Designing a minibinder against an SMI1/KNR4 family protein

Our target was an SMI1/KNR4 family protein from Providencia, possibly a single domain of it.

Target sequence: MSIQWEKGRGKMNPSQLDEFEVEYHISFPTDYKKLVIANNGGYPTKTRFNIENGREAIFESLINWDVDRKANIYFWMQNLKLDKVIPFGKDPFGNLICFDFRTSTEPSIKFWDHETGELYSISHNWGCFISSLRE

The starting minibinder, 72 residues long: MSERARRLLRAGERVVREVEEVTDDRELIRELIRAYAEVFEIILYDDEEDSEHALRLIVFLGRIAREVRRRR

Predicted structure:
């Protein structure tokens, strides 16, 4: 069964994405933009993936774009403090799933570990990441 | 985030993994994961004491659920 999304809470304006791309000099994957506009803060029905060290991790939900919510993308940009690494997802334990734009305009997918502050490789791009998710 | 909160988040991850070892009830596991995510959001913005209390309750409930299922 293909991945599906349960709607999250909060509202967003699609212009937030364009403004963010201009401010941070990046271009999000088109499919991510469509997804988050339709399912801001949404929950995937397939949540499990592996990171480069063989550890199984959890994609609990999309990072929320609502300016009025507490743990939104703007909060994380202020607190993550990594240049050209943009969180798009989170687990339930304080870790983030991120686009990594540091070496390419098409971002790879990285796992940020809140305990160590280190980034671990997950996938070469958005499509590969989504395809790798399992229940 | 305080060192105490970090320890509790680590303990919570361990509880989730332990529950997964004793049950295939996907809905239970998914509800547990969502509960932990809500508590983490509280930790980011609310009083540290309330956040730690909420996280302890979730960890404790997860361990109780695991013990009950293991005995059956």
């Amino acid at each position: 069964m293909s991945i599906q999304w349960e709607k999250g809470r909060g509202k967003m304006n699609p212009s937030q994405l364009d403004e963010f791309e201009v401010e941070y000099h990046i271009s999000f994957p088109t499919d991510y933009k469509k997804l988050v506009i339709a399912n801001n803060g949404g929950y995937p029905t397939k949540t499990r993936f592996n990171i480069e060290n063989g550890r199984e991790a959890i994609f609990e939900s999309l990072i929320n774009w609502d300016v009025d919510r507490k743990a939104n993308i703007y909060f994380w940009m202020q607190n993550l403090k990594l240049d050209k690494v943009i969180p798009f997802g989170k687990d339930p334990f304080g870790n983030l799933i991120c686009f990594d734009f540091r070496t390419s305009t098409e971002p790879s997918i990285k796992f940020w570990d809140h305990e160590t502050g280190e980034l671990y490789s997950i996938s070469h791009n958005w499509g590969c990441f989504i395809s790798s998710l399992r229940e | 985030m305080s060192e105490r909160a970090r320890r509790l988040l680590r303990a919570g991850e361990r509880v989730v993994r332990e529950v997964e070892e004793v049950t295939d009830d996907r809905e239970l596991i998914r509800e547990l994961i969502r509960a932990y995510a809500e508590v983490f959001e509280i930790i980011l913005y609310d009083d540290e004491e309330d956040s730690e209390h909420a996280l302890r309750l979730i960890v404790f409930l997860g361990r109780i659920a695991r013990e009950v299922r293991r005995r059956r």

The target site combined a nonpolar patch, including I58, F75, W76, P92 and F93, with charged residues such as E6, R48, K70, K90 and E115. The binder met it mainly with its first two helices. All structures and outcomes here were computed, and none was tested experimentally. Mutations always refer to the binder, and the residues they touched belong to the target.

1. We began with E13K, in the first helix, where the glutamate lay against F93. As a variant of the starting design, it was predicted to bind about equally well. The lysine kept F93 and formed a salt bridge with E115, but sat near the target's R55, so attraction and repulsion may have cancelled. The start remained the current lead.

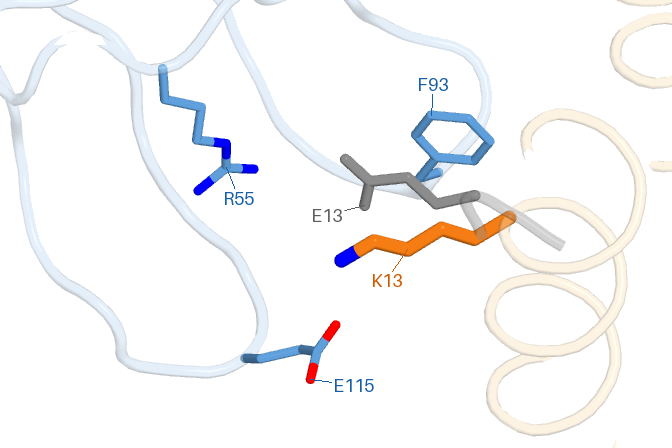
E13K with target R55, F93 and E115; in the close-ups, old side chains are gray, new ones orange and target residues blue. In every panel, a dashed line is a polar contact in that particular model; the text follows the consensus of the predictions, so the two can differ.

2. D46G removed a loop aspartate that paired with K70. The prediction was that binding stayed about the same, and the mutation was set aside. Glycine made no lasting contact, while binder M1 gained a backbone hydrogen bond to N79. The salt bridge was perhaps dispensable.

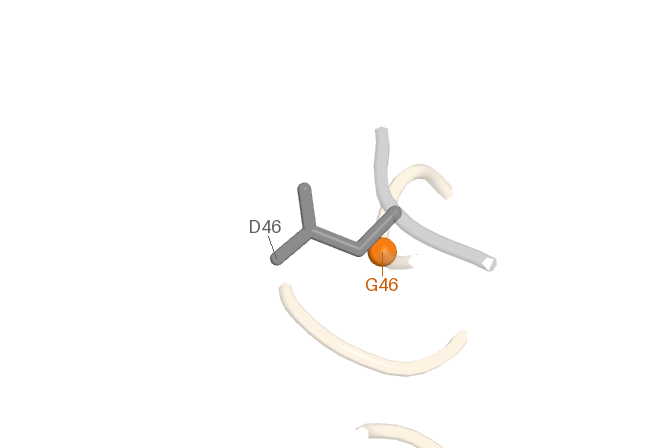
D46G, with the old binder laid onto the new pose and no target residue near enough to draw.

3. I33Y/E38W changed the second helix, where I33 touched I58, E60 and P92, and E38 had no steady partner. The modelled interaction was strengthened, making this the current lead. Y33 rested on I58 and P92, W38 stayed off the target, and binder E41 gained a salt bridge with K90, although two others were lost. The ring plausibly covered that nonpolar surface better, but this trial could not separate the mutations.

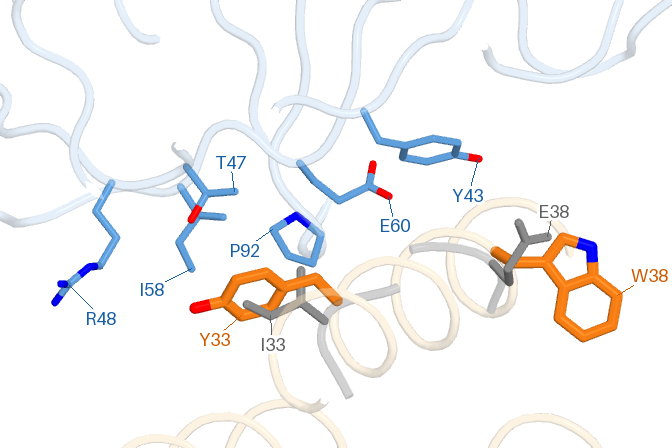
I33Y/E38W with target Y43, T47, R48, I58, E60 and P92.

4. E13K returned in E13K/E41D. E13 touched F93, while E41 touched A71 and paired with K90. This variant was predicted to be a stronger binder and became the current lead. Those contacts survived, and K13 took over from binder R10 in pairing with E115. E13K alone had been neutral in an earlier background, so the shorter acid, or the combination, may have mattered.

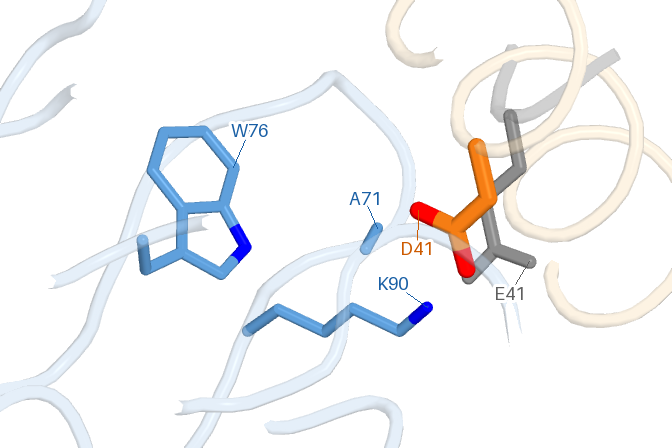
E41D with target A71, W76 and K90.

5. E20K reversed a charge in the first helix that only grazed F93. The model suggested that this weakened binding greatly, so we kept the current lead. K20 found no steady partner, and binder A37 lost E60. E20 had originally paired with R48, so a positive charge may have been unwelcome there, though the contacts hardly explained so large a drop.

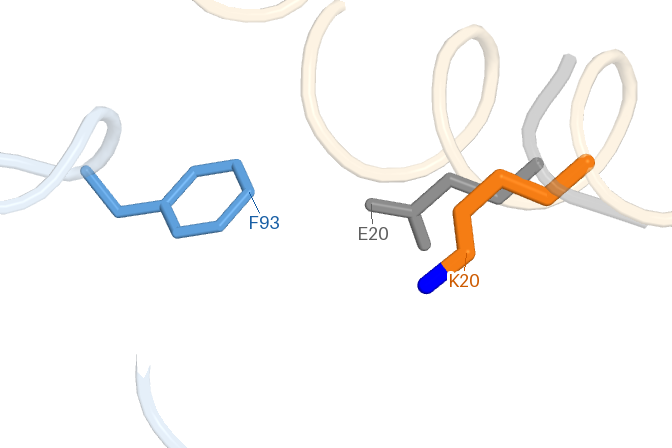
E20K with target F93.

6. In E21R/Y45T, the glutamate had no regular target contact, and the tyrosine, ending the second helix, lay against K70 and F75. The computed interaction was strengthened, and both mutations were carried forward. R21 stayed off the target, and the threonine kept only F75. A large ring seemed unnecessary there, but the contacts did not explain the gain.

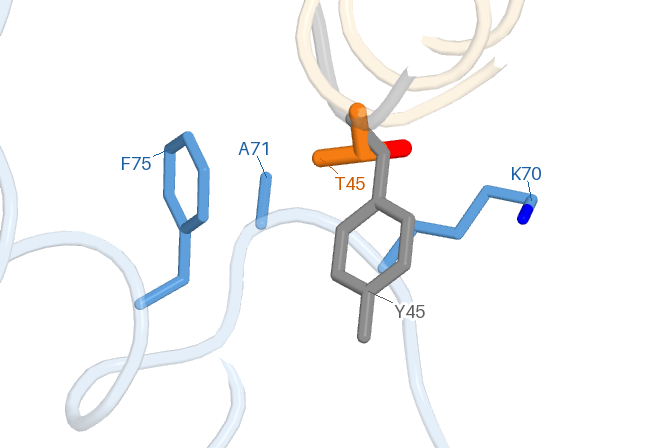
Y45T with target K70, A71 and F75.

7. E20D/Y36E altered a glutamate that brushed I58 and F93, and a tyrosine seated on P92 and F93. Relative to the current lead, this was predicted to be a weaker binder, and it was dropped. D20 paired with R48 and E36 kept the tyrosine's partners, but binder R17 lost F93. Placing a charge against nonpolar residues may have outweighed the new salt bridge.

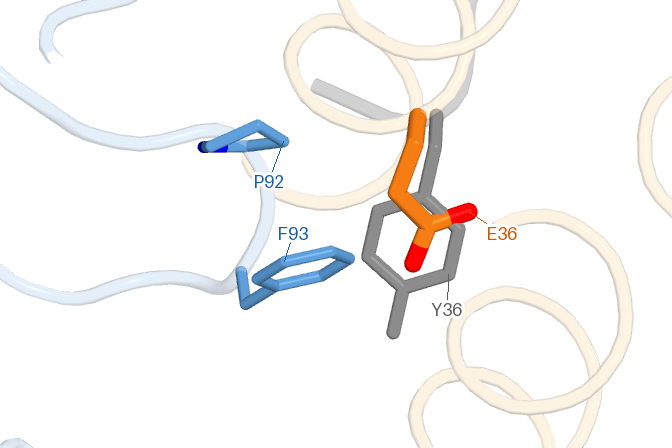
Y36E with target P92 and F93.

8. F40Y added a hydroxyl to a second-helix ring that touched F93, G94 and H114. Binding was expected to be essentially unchanged, so the current lead stood. The tyrosine kept F93 and G94 and hydrogen-bonded to H114. That bond may merely have repaid the cost of taking the hydroxyl out of water.

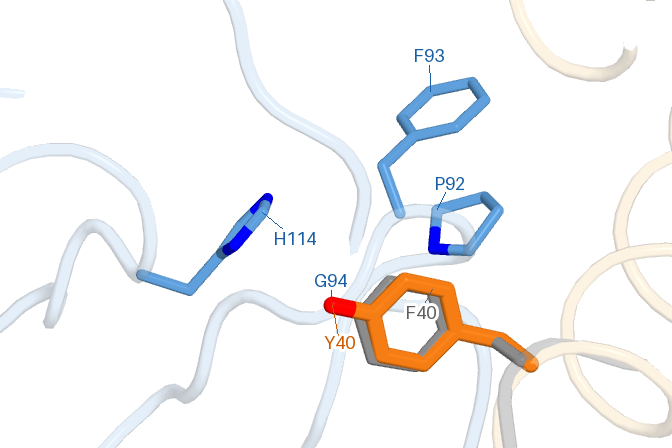
F40Y with target P92, F93, G94 and H114.

9. F40M replaced the same ring, against F93, G94 and H114, with a flexible chain. The predicted interaction was weakened, and we kept phenylalanine. Methionine reached only F93, which binder Y33 no longer touched. Since tyrosine had been tolerated, the position seemed to favor a flat aromatic ring.

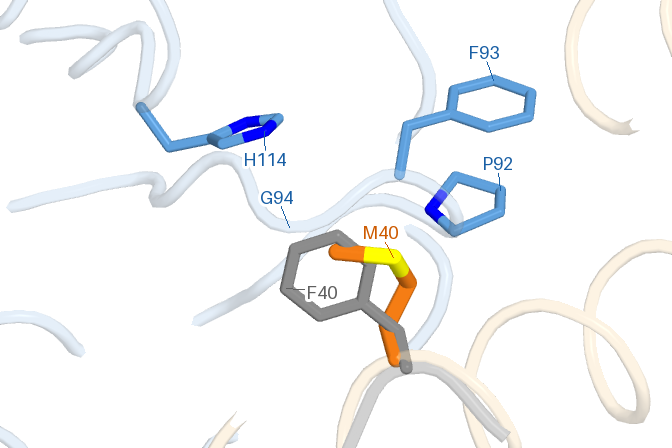
F40M with target P92, F93, G94 and H114.

10. R30F/A37I changed two second-helix residues: R30 skimmed the target's P44, T45 and T47, and A37 sat against P92. This variant was predicted to be a far weaker binder and was discarded. The model could not place it reliably, so there were no contacts to interpret. Isoleucine may have crowded a spot suited to alanine, but R30F could also have been responsible.

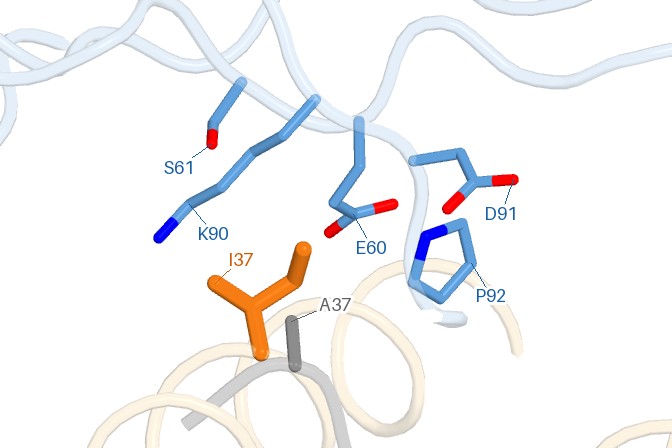
A37I with target E60, S61, K90, D91 and P92.

11. Y36F removed just the hydroxyl from the tyrosine on P92 and F93. The calculation suggested that this weakened binding, and tyrosine stayed. F36 only grazed P92, and binder Y33, A37 and F40 each lost a contact, despite gains elsewhere. The hydroxyl may have helped seat the helix, although no hydrogen bond to the target was seen.

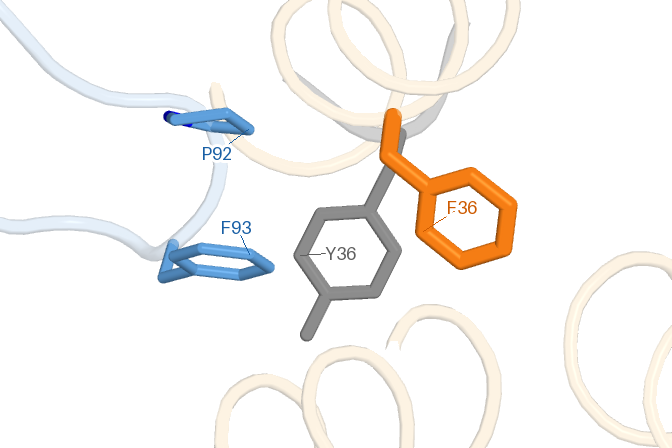
Y36F with target P92 and F93.

12. Y33I restored the original residue where tyrosine now touched I58, P92 and F93. The modelled interaction was greatly weakened, so Y33 was retained. Isoleucine touched I58, E60 and P92 but missed F93, and binder K13, R17 and Y36 lost contacts too. This single mutation supported the idea that the ring had helped in trial 3, probably by spanning the nonpolar patch.

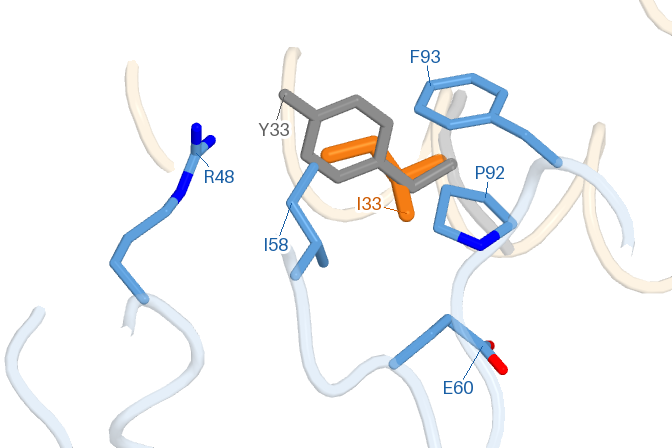
Y33I with target R48, I58, E60, P92 and F93.

13. R34L/L44N again changed the second helix. R34 paired with E6 and lay against Y43, while L44 touched F75 and W76. The variant was predicted to bind much more weakly than the current lead and was left behind. L34 touched Y43 and E60 but could form no salt bridge, and N44 kept only F75. Losing the charge pair, putting an amide against aromatic rings, or both could have been costly.

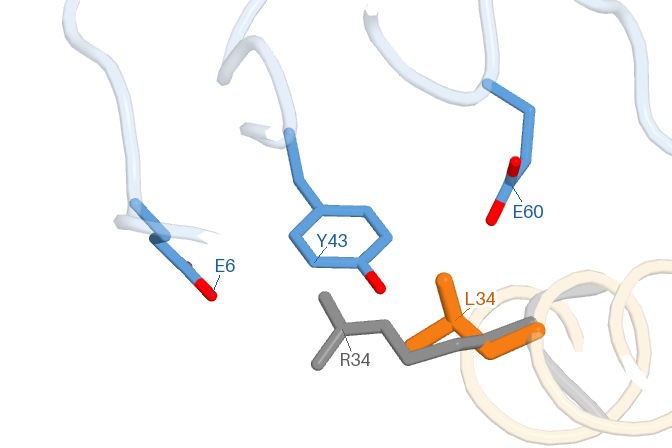
R34L with target E6, Y43 and E60.

14. Y33N/R34I replaced the tyrosine on I58, P92 and F93 and the arginine on E6 and Y43. The prediction was that this weakened binding, and neither mutation was kept. N33 reached only P92, and I34 touched Y43 and E60. Reduced nonpolar coverage probably hurt, while binder R30 pairing with E6 may have softened the loss.

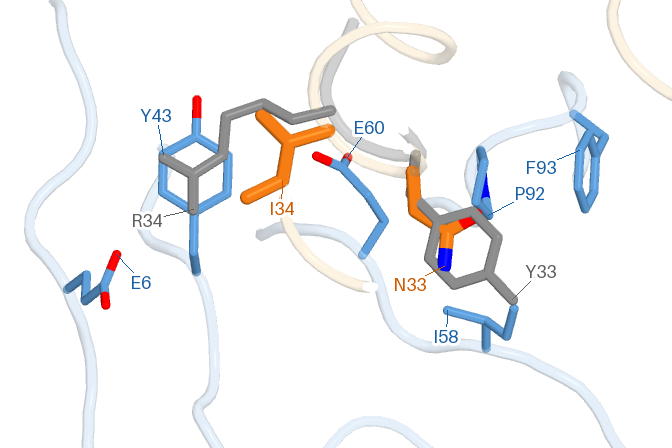
Y33N/R34I with target E6, Y43, I58, E60, P92 and F93.

15. V22L enlarged a first-helix residue with no steady target contact. The computed interaction was strengthened, giving a new current lead. Leucine also stayed off the target, so the contacts offered no explanation. It favors helices more than valine does and may have steadied the binder's fold.

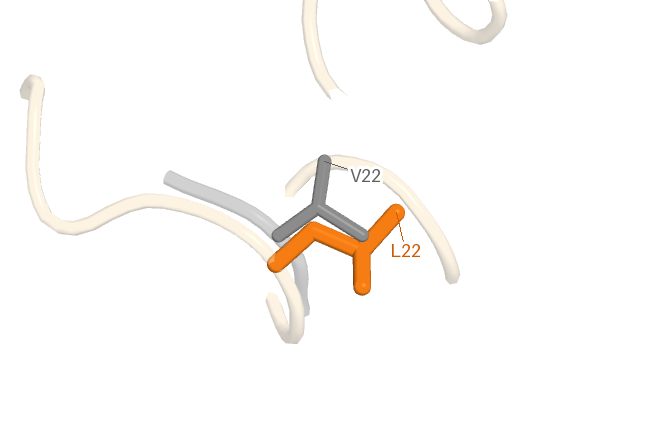
V22L, with no target residue near enough to draw.

16. V15D/F40Y changed a first-helix valine away from the interface and the ring on F93, G94 and H114. This was predicted to be a weaker binder, so the current lead held. D15 made no lasting contact, Y40 kept only F93 and G94, and binder R17 and L44 lost F93 and F75, respectively. With F40Y neutral earlier, suspicion fell on aspartate, which can destabilize a helix.

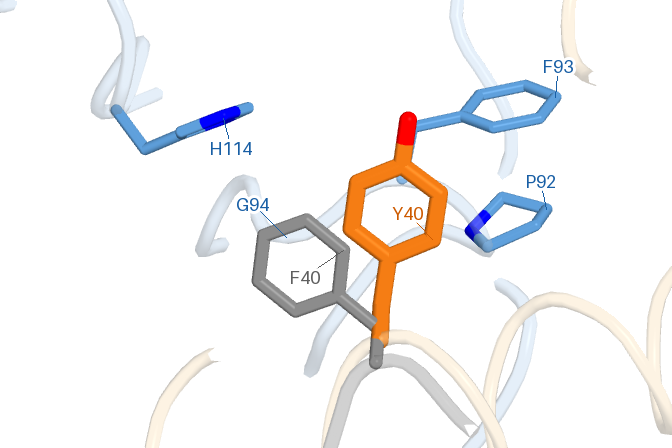
F40Y with target P92, F93, G94 and H114.

17. K13E/D41E undid trial 4. K13 touched F93 and paired with E115, while D41 touched A71 and paired with K90. The model suggested that this weakened binding, and the current lead stayed. E41 kept both partners and E13 kept F93, but E13 now faced the like-charged E115, and binder I42 lost K70. Repulsion was a plausible cause, though the mutations were again tested together.

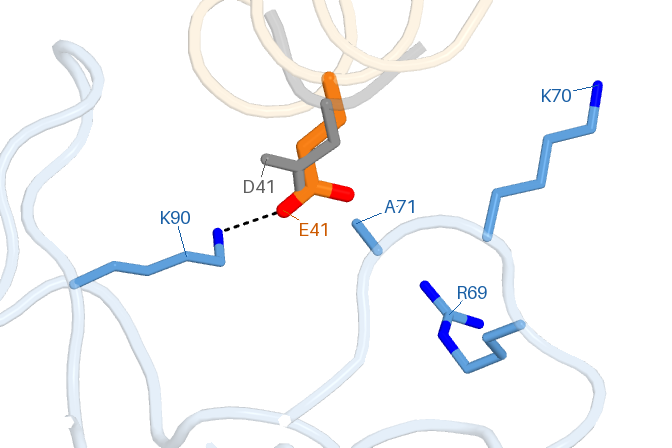
D41E with target R69, K70, A71 and K90.

The best design came from trial 15 and carried E13K/E21R/V22L/I33Y/E38W/E41D/Y45T. It was predicted to bind far better than the start, with a confidently modelled interface.

Final sequence: MSERARRLLRAGKRVVREVERLTDDRELIRELYRAYAWVFDIILTDDEEDSEHALRLIVFLGRIAREVRRRR

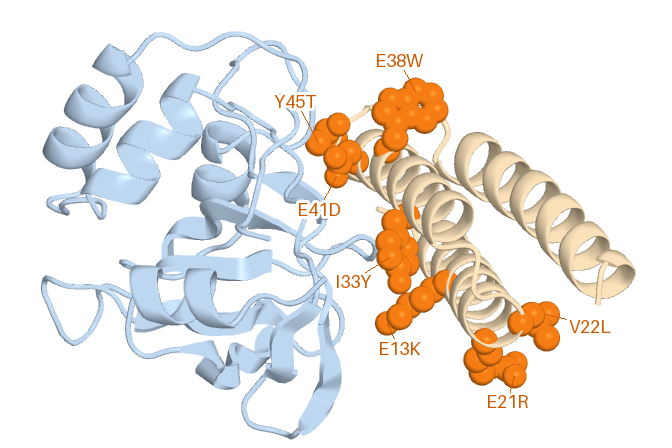
The final complex, with the target pale blue, the binder pale orange and side chains that differ from the start as orange spheres.

So what did this target want? The predictions favored aromatic binder residues over its I58, P92 and F93 patch: tyrosine at 33 and 36, and phenylalanine or tyrosine at 40. Around them, the favored design had a small alanine at 37 against P92, leucine at 44 against F75 and W76, and three salt bridges, from binder K13, R34 and D41 to target E115, E6 and K90. These surrounding choices were supported only in combinations, whereas leucine at 22, away from the interface, helped on its own.

The predictions argued against losing the rings at 33 or 40, removing the hydroxyl at 36, and placing lysine at 20. Less certainly, they disfavored bulk at 37, a nonpolar residue at 34, a polar one at 44, and acids at 15 or 36.